Mutations in a minibinder directed at arsenate reductase

The target was arsenate reductase from Betaproteobacteria.

Target sequence: MSTSATTVTLYGIPNCDTVKKARTWLDTNGIAYTFHDFKKAGLDAAQVNAWLKDVPWDVLVNRKGTTWRALSDVRKAAIIDNASATALMLESPSVIKRPVLQRHDGQPTQVGFSDVLYQQFFAIQS

Starting binder sequence: MSEALKRKIERVAERAVDEALEINREDIRRARRRGEPPIIMDPVDAISEMQMKYVDLVGEDTSEKYELFKRYFRYFLKKKLAQ

Folding the sequences together gives this model.
Amino acid sequence: MSTSATTVTLYGIPNCDTVKKARTWLDTNGIAYTFHDFKKAGLDAAQVNAWLKDVPWDVLVNRKGTTWRALSDVRKAAIIDNASATALMLESPSVIKRPVLQRHDGQPTQVGFSDVLYQQFFAIQS
Amino acid sequence: MSEALKRKIERVAERAVDEALEINREDIRRARRRGEPPIIMDPVDAISEMQMKYVDLVGEDTSEKYELFKRYFRYFLKKKLAQ
Repeated sequence: MSTSATTVTLYGIPNCDTVKKARTWLDTNGIAYTFHDFKKAGLDAAQVNAWLKDVPWDVLVNRKGTTWRALSDVRKAAIIDNASATALMLESPSVIKRPVLQRHDGQPTQVGFSDVLYQQFFAIQS
Repeated sequence: MSEALKRKIERVAERAVDEALEINREDIRRARRRGEPPIIMDPVDAISEMQMKYVDLVGEDTSEKYELFKRYFRYFLKKKLAQ
């Protein structure tokens, strides 16, 4: 099996501040990555399911954000597993915590950005 | 950027703030009925989500429009919370 992608795929929206910070950190640290703009390029279930192997859906879905909080209590109660969360994330991608950092070298997917998080994820695990 | 685009960005930022505040008020009412503490709205999350809803298709895809949207969003949020 061969991949045409780098060992890192970063998902998000280019104009989001946390995504910009993550891209700058990766560039500064010489880490090659493919950027997936999920507004322009969209998302499919296979991409979301790949994240869910490593990240619980209730971590991936931003339940503190306005997209989640705008849902009725009935809609929120219906989101109970990977399948229902995937459907929500595909319907309303703004509910997804950004950025999503996917690695193709066997390391787990990470969500969000801070200098400390990325330092630990890339630099500490020799 | 044109004056017309600036005005449009201002209008959609105010609408975005009004919507974010209404969502926040409704969520607080629901939490109170459930006897639970409400979640505090994080402006960073709100801006990120609302720019997808209101700004992505407005004008050219430039950093300038997003920076202006964020400035107006923060301005209106502060103004409306002070009232």

All structures and outcomes described here were predicted by computation, and none was measured in the laboratory.

The predicted affinity of the first variant, Ala20Leu/Asp27Glu/Tyr66Lys, was severely compromised relative to the starting binder. Asp27 had formed salt bridges with target Arg69 and Lys76, Tyr66 had rested against target Asn15, and Ala20 had grazed target Thr66. The variant could not be placed reliably on the target, and no single mutation could be blamed. The starting binder remained the working design.

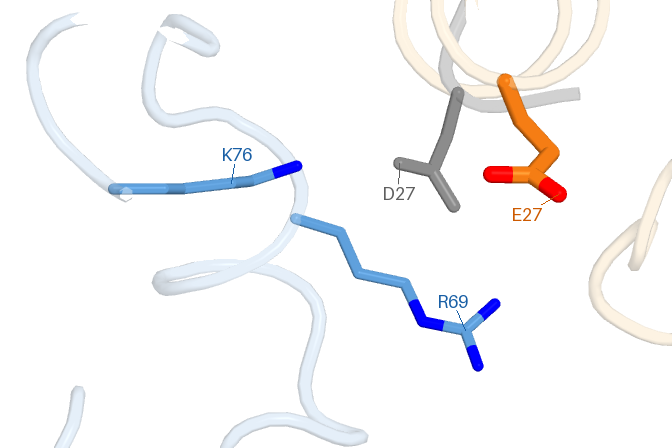
Asp27Glu beside target Arg69 and Lys76, with the old side chain in gray, the new one in orange and target residues in blue. Only one of the repeated predictions is pictured each time, with dashes for its possible hydrogen bonds; the discussion ignores those that don't recur across predictions.

What Asn24Asp did was boost predicted binding. In the binder's first helix, a hydrogen bond to target Arg69 became a salt bridge. Aspartate adds a negative charge with almost no change in size, and this pairing apparently outweighed contacts lost elsewhere with target Asn15, Lys39 and Lys40. The mutation was kept.

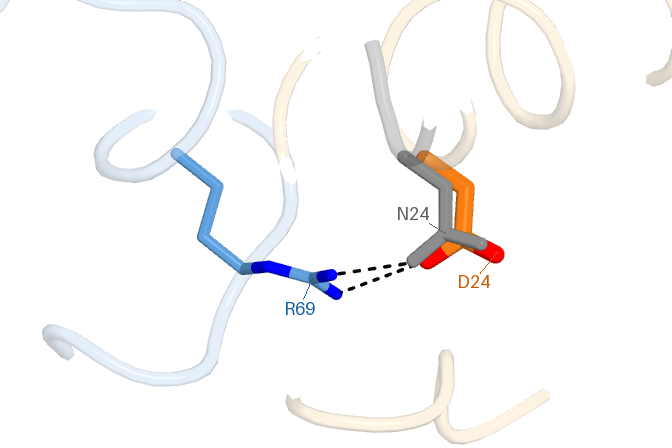
Asn24Asp with target Arg69.

Consider next Ile40Pro, which greatly helped modelled binding. Both residues made only glancing contact from the loop between the first two helices, but other positions gained. Binder Met41 settled against target Arg69, binder Asp42 formed a backbone-to-backbone hydrogen bond with target Lys64, and binder Glu49 exchanged a hydrogen bond to target Thr66 for a salt bridge with target Arg98. Proline restricts the backbone and may have held the loop in a favorable shape. It joined Asp24 in the working design.

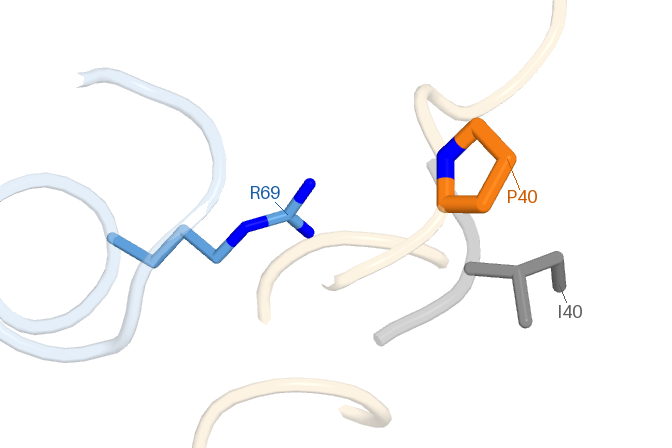
Ile40Pro with target Arg69.

For Arg30Met/Met41Tyr/Glu49Gln, computed affinity fell sharply, and no dependable complex emerged. Arg30 had paired with target Asp73 and bonded to the target backbone, while Met41 had lain against target Arg69. Glu49 had hydrogen-bonded to target Thr66 and Thr67 and paired with target Arg98. Removing the charges was plausibly costly, although the three effects could not be separated.

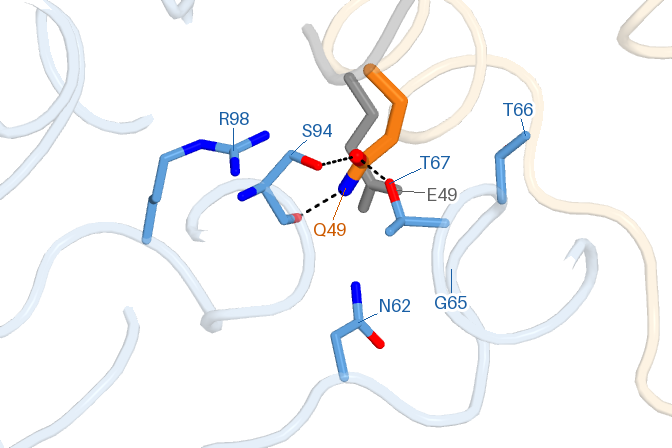
Glu49Gln among target Asn62, Gly65, Thr66, Thr67, Ser94 and Arg98.

The effect of Val44Phe was a large reduction in predicted binding. Valine, in the second helix, had only brushed target Thr18, and phenylalanine found no lasting partner. The contacts that binder Met41, Asp42 and Glu49 had gained with Pro40 disappeared, suggesting that the bulky ring disturbed the seating of the nearby loop.

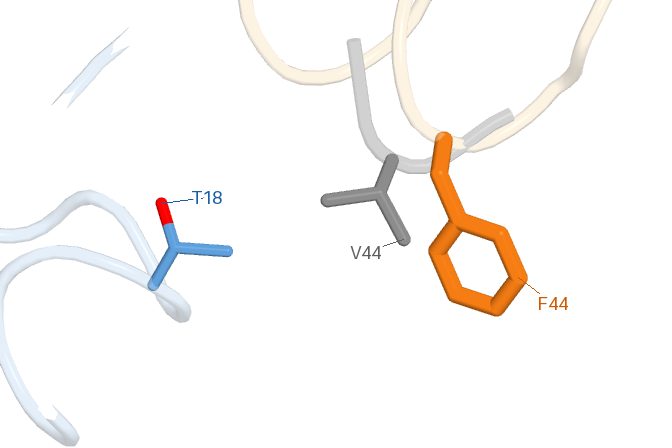
Val44Phe with target Thr18.

Next came Met41Gln/Met52Val/Lys70His, which badly hurt modelled binding. Met52 had reached from the second helix across target Ile13, Phe38, Lys39, Pro93 and Ser94, whereas the shorter, branched valine retained only Ile13. Gln41 gave up close packing on target Arg69, and His70 lost the salt bridge to target Asp17. Both poorer nonpolar contact and weaker charge pairing may have contributed.

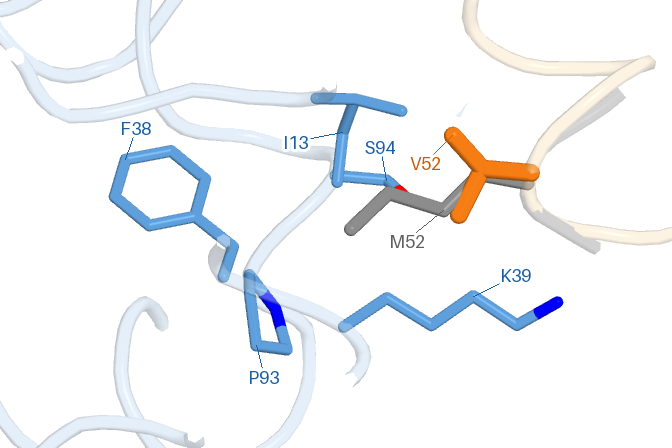
Met52Val among target Ile13, Phe38, Lys39, Pro93 and Ser94.

Expected affinity for Met41Gln/Met50Arg/Glu67Lys was heavily compromised, and the binder adopted a different orientation. Met41 and Met50 had leaned on target Arg69 and Thr66, respectively, but neither replacement held a steady contact. Glu67 had paired with target Lys20, which a lysine would tend to repel. With the whole binder repositioned, the loss could not be traced to one site.

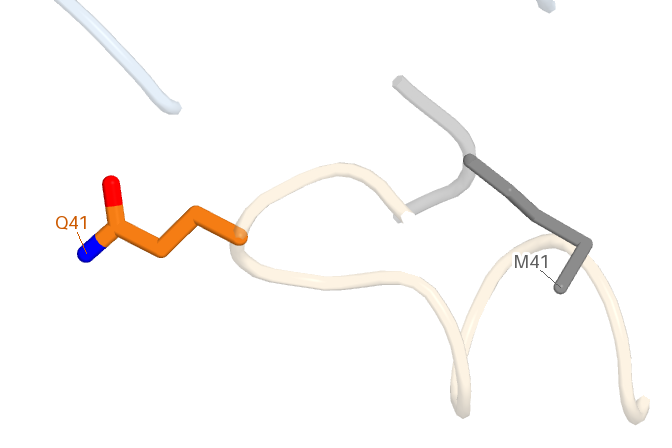
Met41Gln, with the earlier binder superimposed on the new pose and no target residue near enough to draw.

What Ile39Trp/Met52Ser/Ser63Thr did was weaken predicted binding substantially. Trp39 preserved a backbone hydrogen bond to target Arg69 and added packing on target Arg63 and Lys64, while Thr63 stayed peripheral. Ser52 bonded through its backbone to target Lys39 but lacked the broad packing of methionine. As with valine, shortening this side chain was a likely cause, though it was again not isolated.

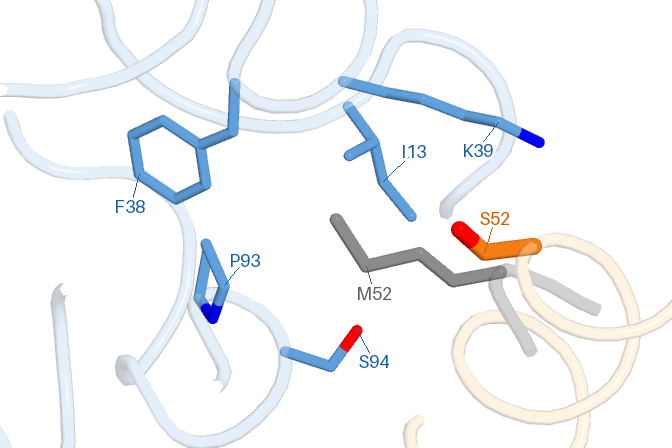
Met52Ser among target Ile13, Phe38, Lys39, Pro93 and Ser94.

Turning to Asp61Arg, this mutation hurt computed binding. Aspartate, in the loop before the third helix, had hydrogen-bonded to target Asn15. Arginine lost that bond and brought a positive charge near target Lys40, and binder Glu49 lost its salt bridge. New bonds from binder Gln51 and Lys70 to the backbone of target Asn15 apparently did not compensate.

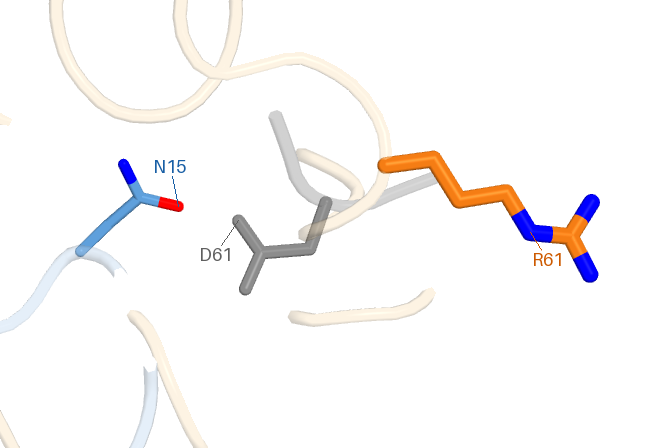
Asp61Arg with target Asn15.

Predicted affinity for Ile23Leu/Met41Phe/Glu67Asp was far lower, with no trustworthy bound arrangement. Ile23 had fitted against target Thr66, Arg69 and Ala70, Met41 against the same arginine, and Glu67 had paired with target Lys20. Each mutation preserved nonpolar character or charge, so shape or reach probably mattered at one or more of these sites.

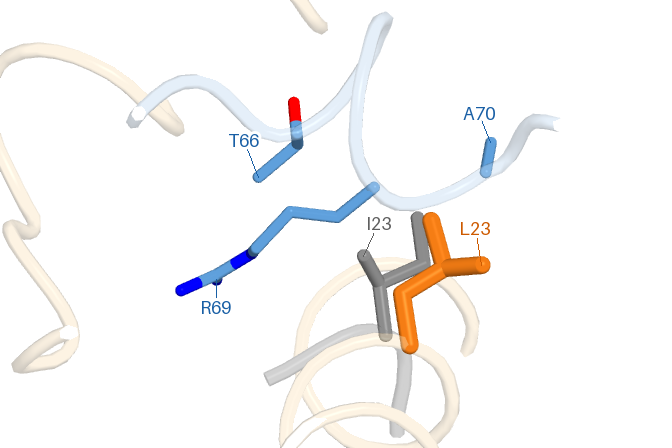
Ile23Leu with target Thr66, Arg69 and Ala70.

The effect of Gln51Trp was to strengthen modelled binding. Glutamine had grazed target Ile13, and tryptophan merely grazed target Asn15, so direct contact explained little. The benefit may have been indirect, since binder Tyr66 gained hydrogen bonds to target Asp17 and binder Glu49 packed against target Arg98. Trp51 was carried forward with Asp24 and Pro40.

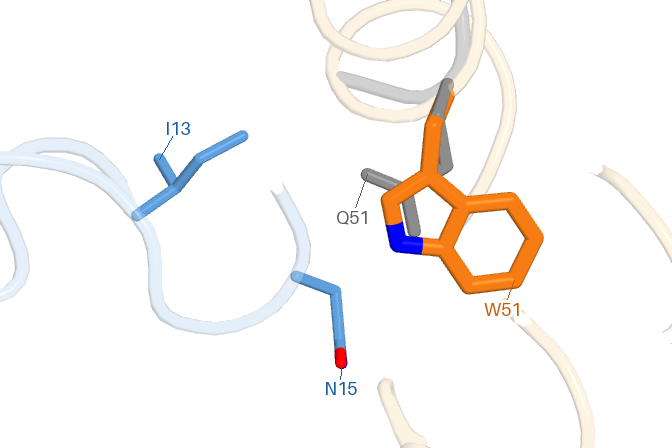
Gln51Trp with target Ile13 and Asn15.

Consider now Pro40Glu/Asp45His/Ser48Gly, which helped predicted binding. His45 kept the hydrogen bond that aspartate had made to target Asn62, packed against target Asn62 and Gly65, and bonded to the backbone of target Ser94. Its own backbone bonded to target Arg98, which lost its salt bridges with binder positions 45 and 49. Gly48 gave up serine's contacts with target Cys16 and Arg98, and Glu40 remained marginal. The closer fit of histidine may have offset these losses. All three mutations entered the working design.

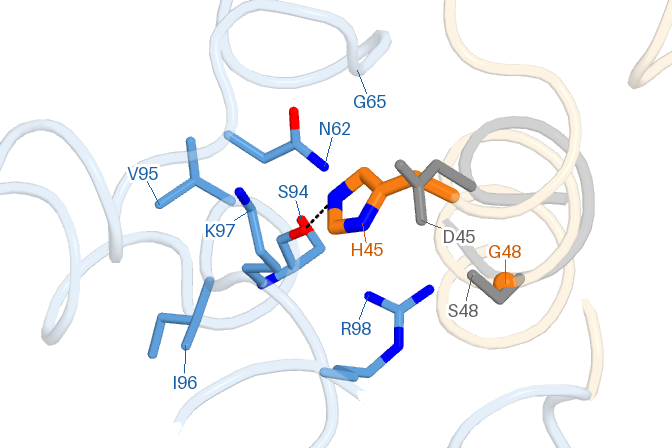
Asp45His and Ser48Gly with target Asn62, Gly65 and Ser94 through Arg98.

For Asp42Glu, computed affinity was compromised. Aspartate had lain against target Lys64, with a hydrogen bond joining their backbones. The longer glutamate formed a salt bridge with that lysine instead, while binder His45 lost its bonds to target Ser94 and Arg98. An ion pair between flexible side chains seemed a poor substitute for close backbone pairing.

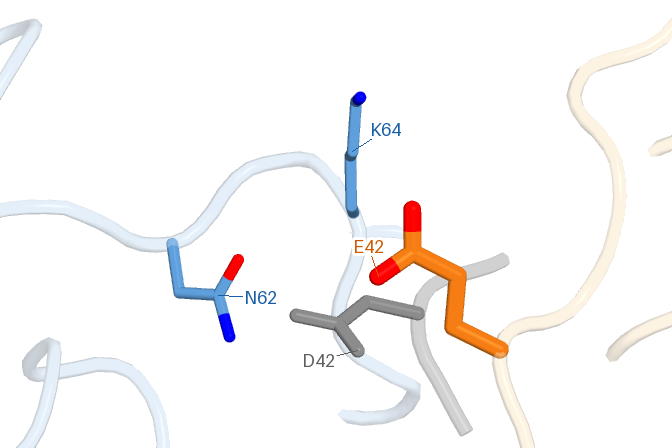
Asp42Glu with target Asn62 and Lys64.

What Thr62Tyr did was reduce expected binding. Both residues only skimmed target Asn15, but binder Trp51 lost its packing there, and binder Tyr66 lost a hydrogen bond to target Asp17 and packing on target Lys20. Despite new backbone bonds elsewhere, the larger loop residue may have unsettled these aromatic contacts.

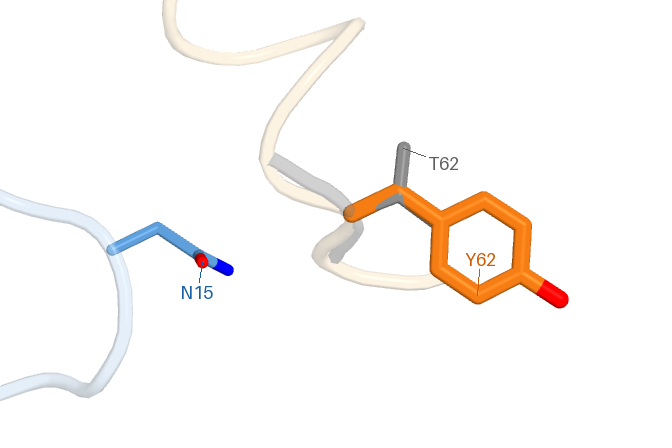
Thr62Tyr with target Asn15.

Next came Ile39Asp/Glu49Tyr/Asp56Ala, which severely hurt predicted binding and left the binder's placement uncertain. Ile39 had rested on target Lys64, and Asp56 had paired with target Lys39. Glu49 had bonded to the backbone and side chains of target Thr66 and Thr67, an arrangement that suits a carboxylate and that tyrosine would be unlikely to reproduce. Any of the three mutations could have contributed.

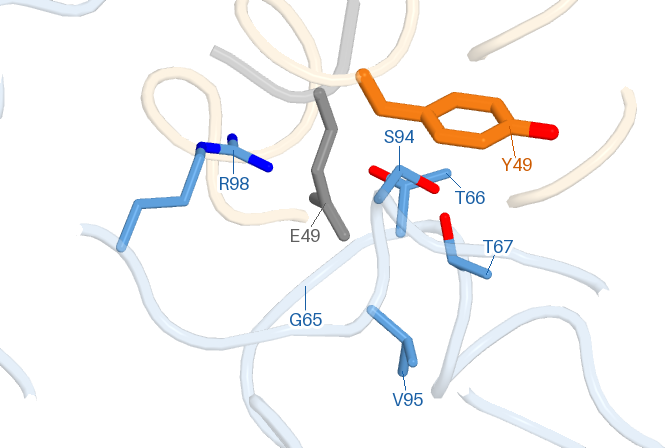
Glu49Tyr among target Gly65, Thr66, Thr67, Ser94, Val95 and Arg98.

Modelled affinity for the reversion His45Asp was diminished. Aspartate retained only the hydrogen bond to target Asn62, and binder Asp42 lost its hold on target Lys64. Because Glu40 and Gly48 stayed in place, this variant isolated an advantage for histidine in that setting, probably arising from a ring that could both pack and hydrogen-bond.

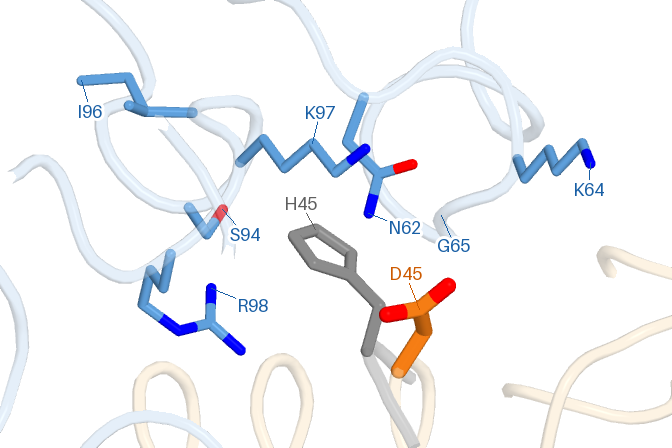
His45Asp among target Asn62, Lys64, Gly65, Ser94, Ile96, Lys97 and Arg98.

The best design overall carried Asn24Asp/Ile40Glu/Asp45His/Ser48Gly/Gln51Trp. It was predicted to bind far better than the starting binder, with a confidently modelled interface.

Final binder sequence: MSEALKRKIERVAERAVDEALEIDREDIRRARRRGEPPIEMDPVHAIGEMWMKYVDLVGEDTSEKYELFKRYFRYFLKKKLAQ

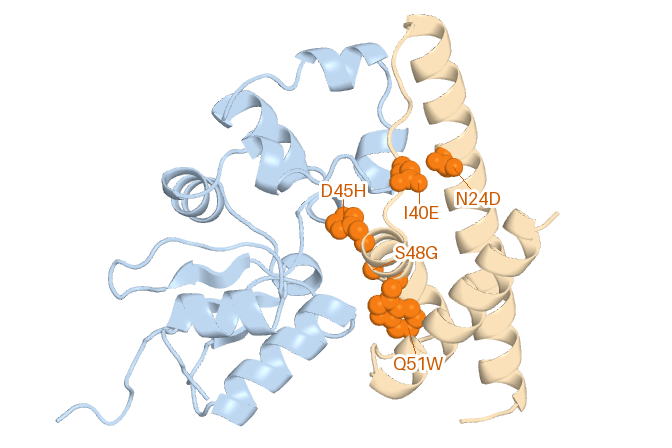
The final complex, with the target in pale blue, the binder in pale orange and side chains that differ from the start as orange spheres.

Taken together, the predictions favored acidic residues at binder positions 24 and 27, facing target Arg69 and Lys76, with nonpolar Ile23 alongside. In the following loop and helix, they favored the binder's short Asp42 for backbone pairing with target Lys64, His45 against target Asn62 and Gly65, and Glu49 at target Thr66 and Thr67. Long nonpolar side chains appeared to suit binder position 50, on target Thr66, and position 52, on the patch around target Ile13 and Phe38. Binder Trp51, Asp61 and Tyr66 engaged target Asn15, while binder Glu67 and Lys70 complemented target Lys20 and Asp17. Support was firmest for binder Asp24, Asp42, His45, Trp51 and Asp61, each examined by a single mutation. At binder position 40, proline was much preferred to isoleucine but proved replaceable by glutamate alongside His45 and Gly48.

The predictions disfavored large aromatic residues at binder positions 44 and 62, arginine at 61 and a longer acid at 42. Less certainly, because other mutations accompanied them, they also disfavored replacing binder Met41, shortening Met52 and removing the carboxylate of Glu49.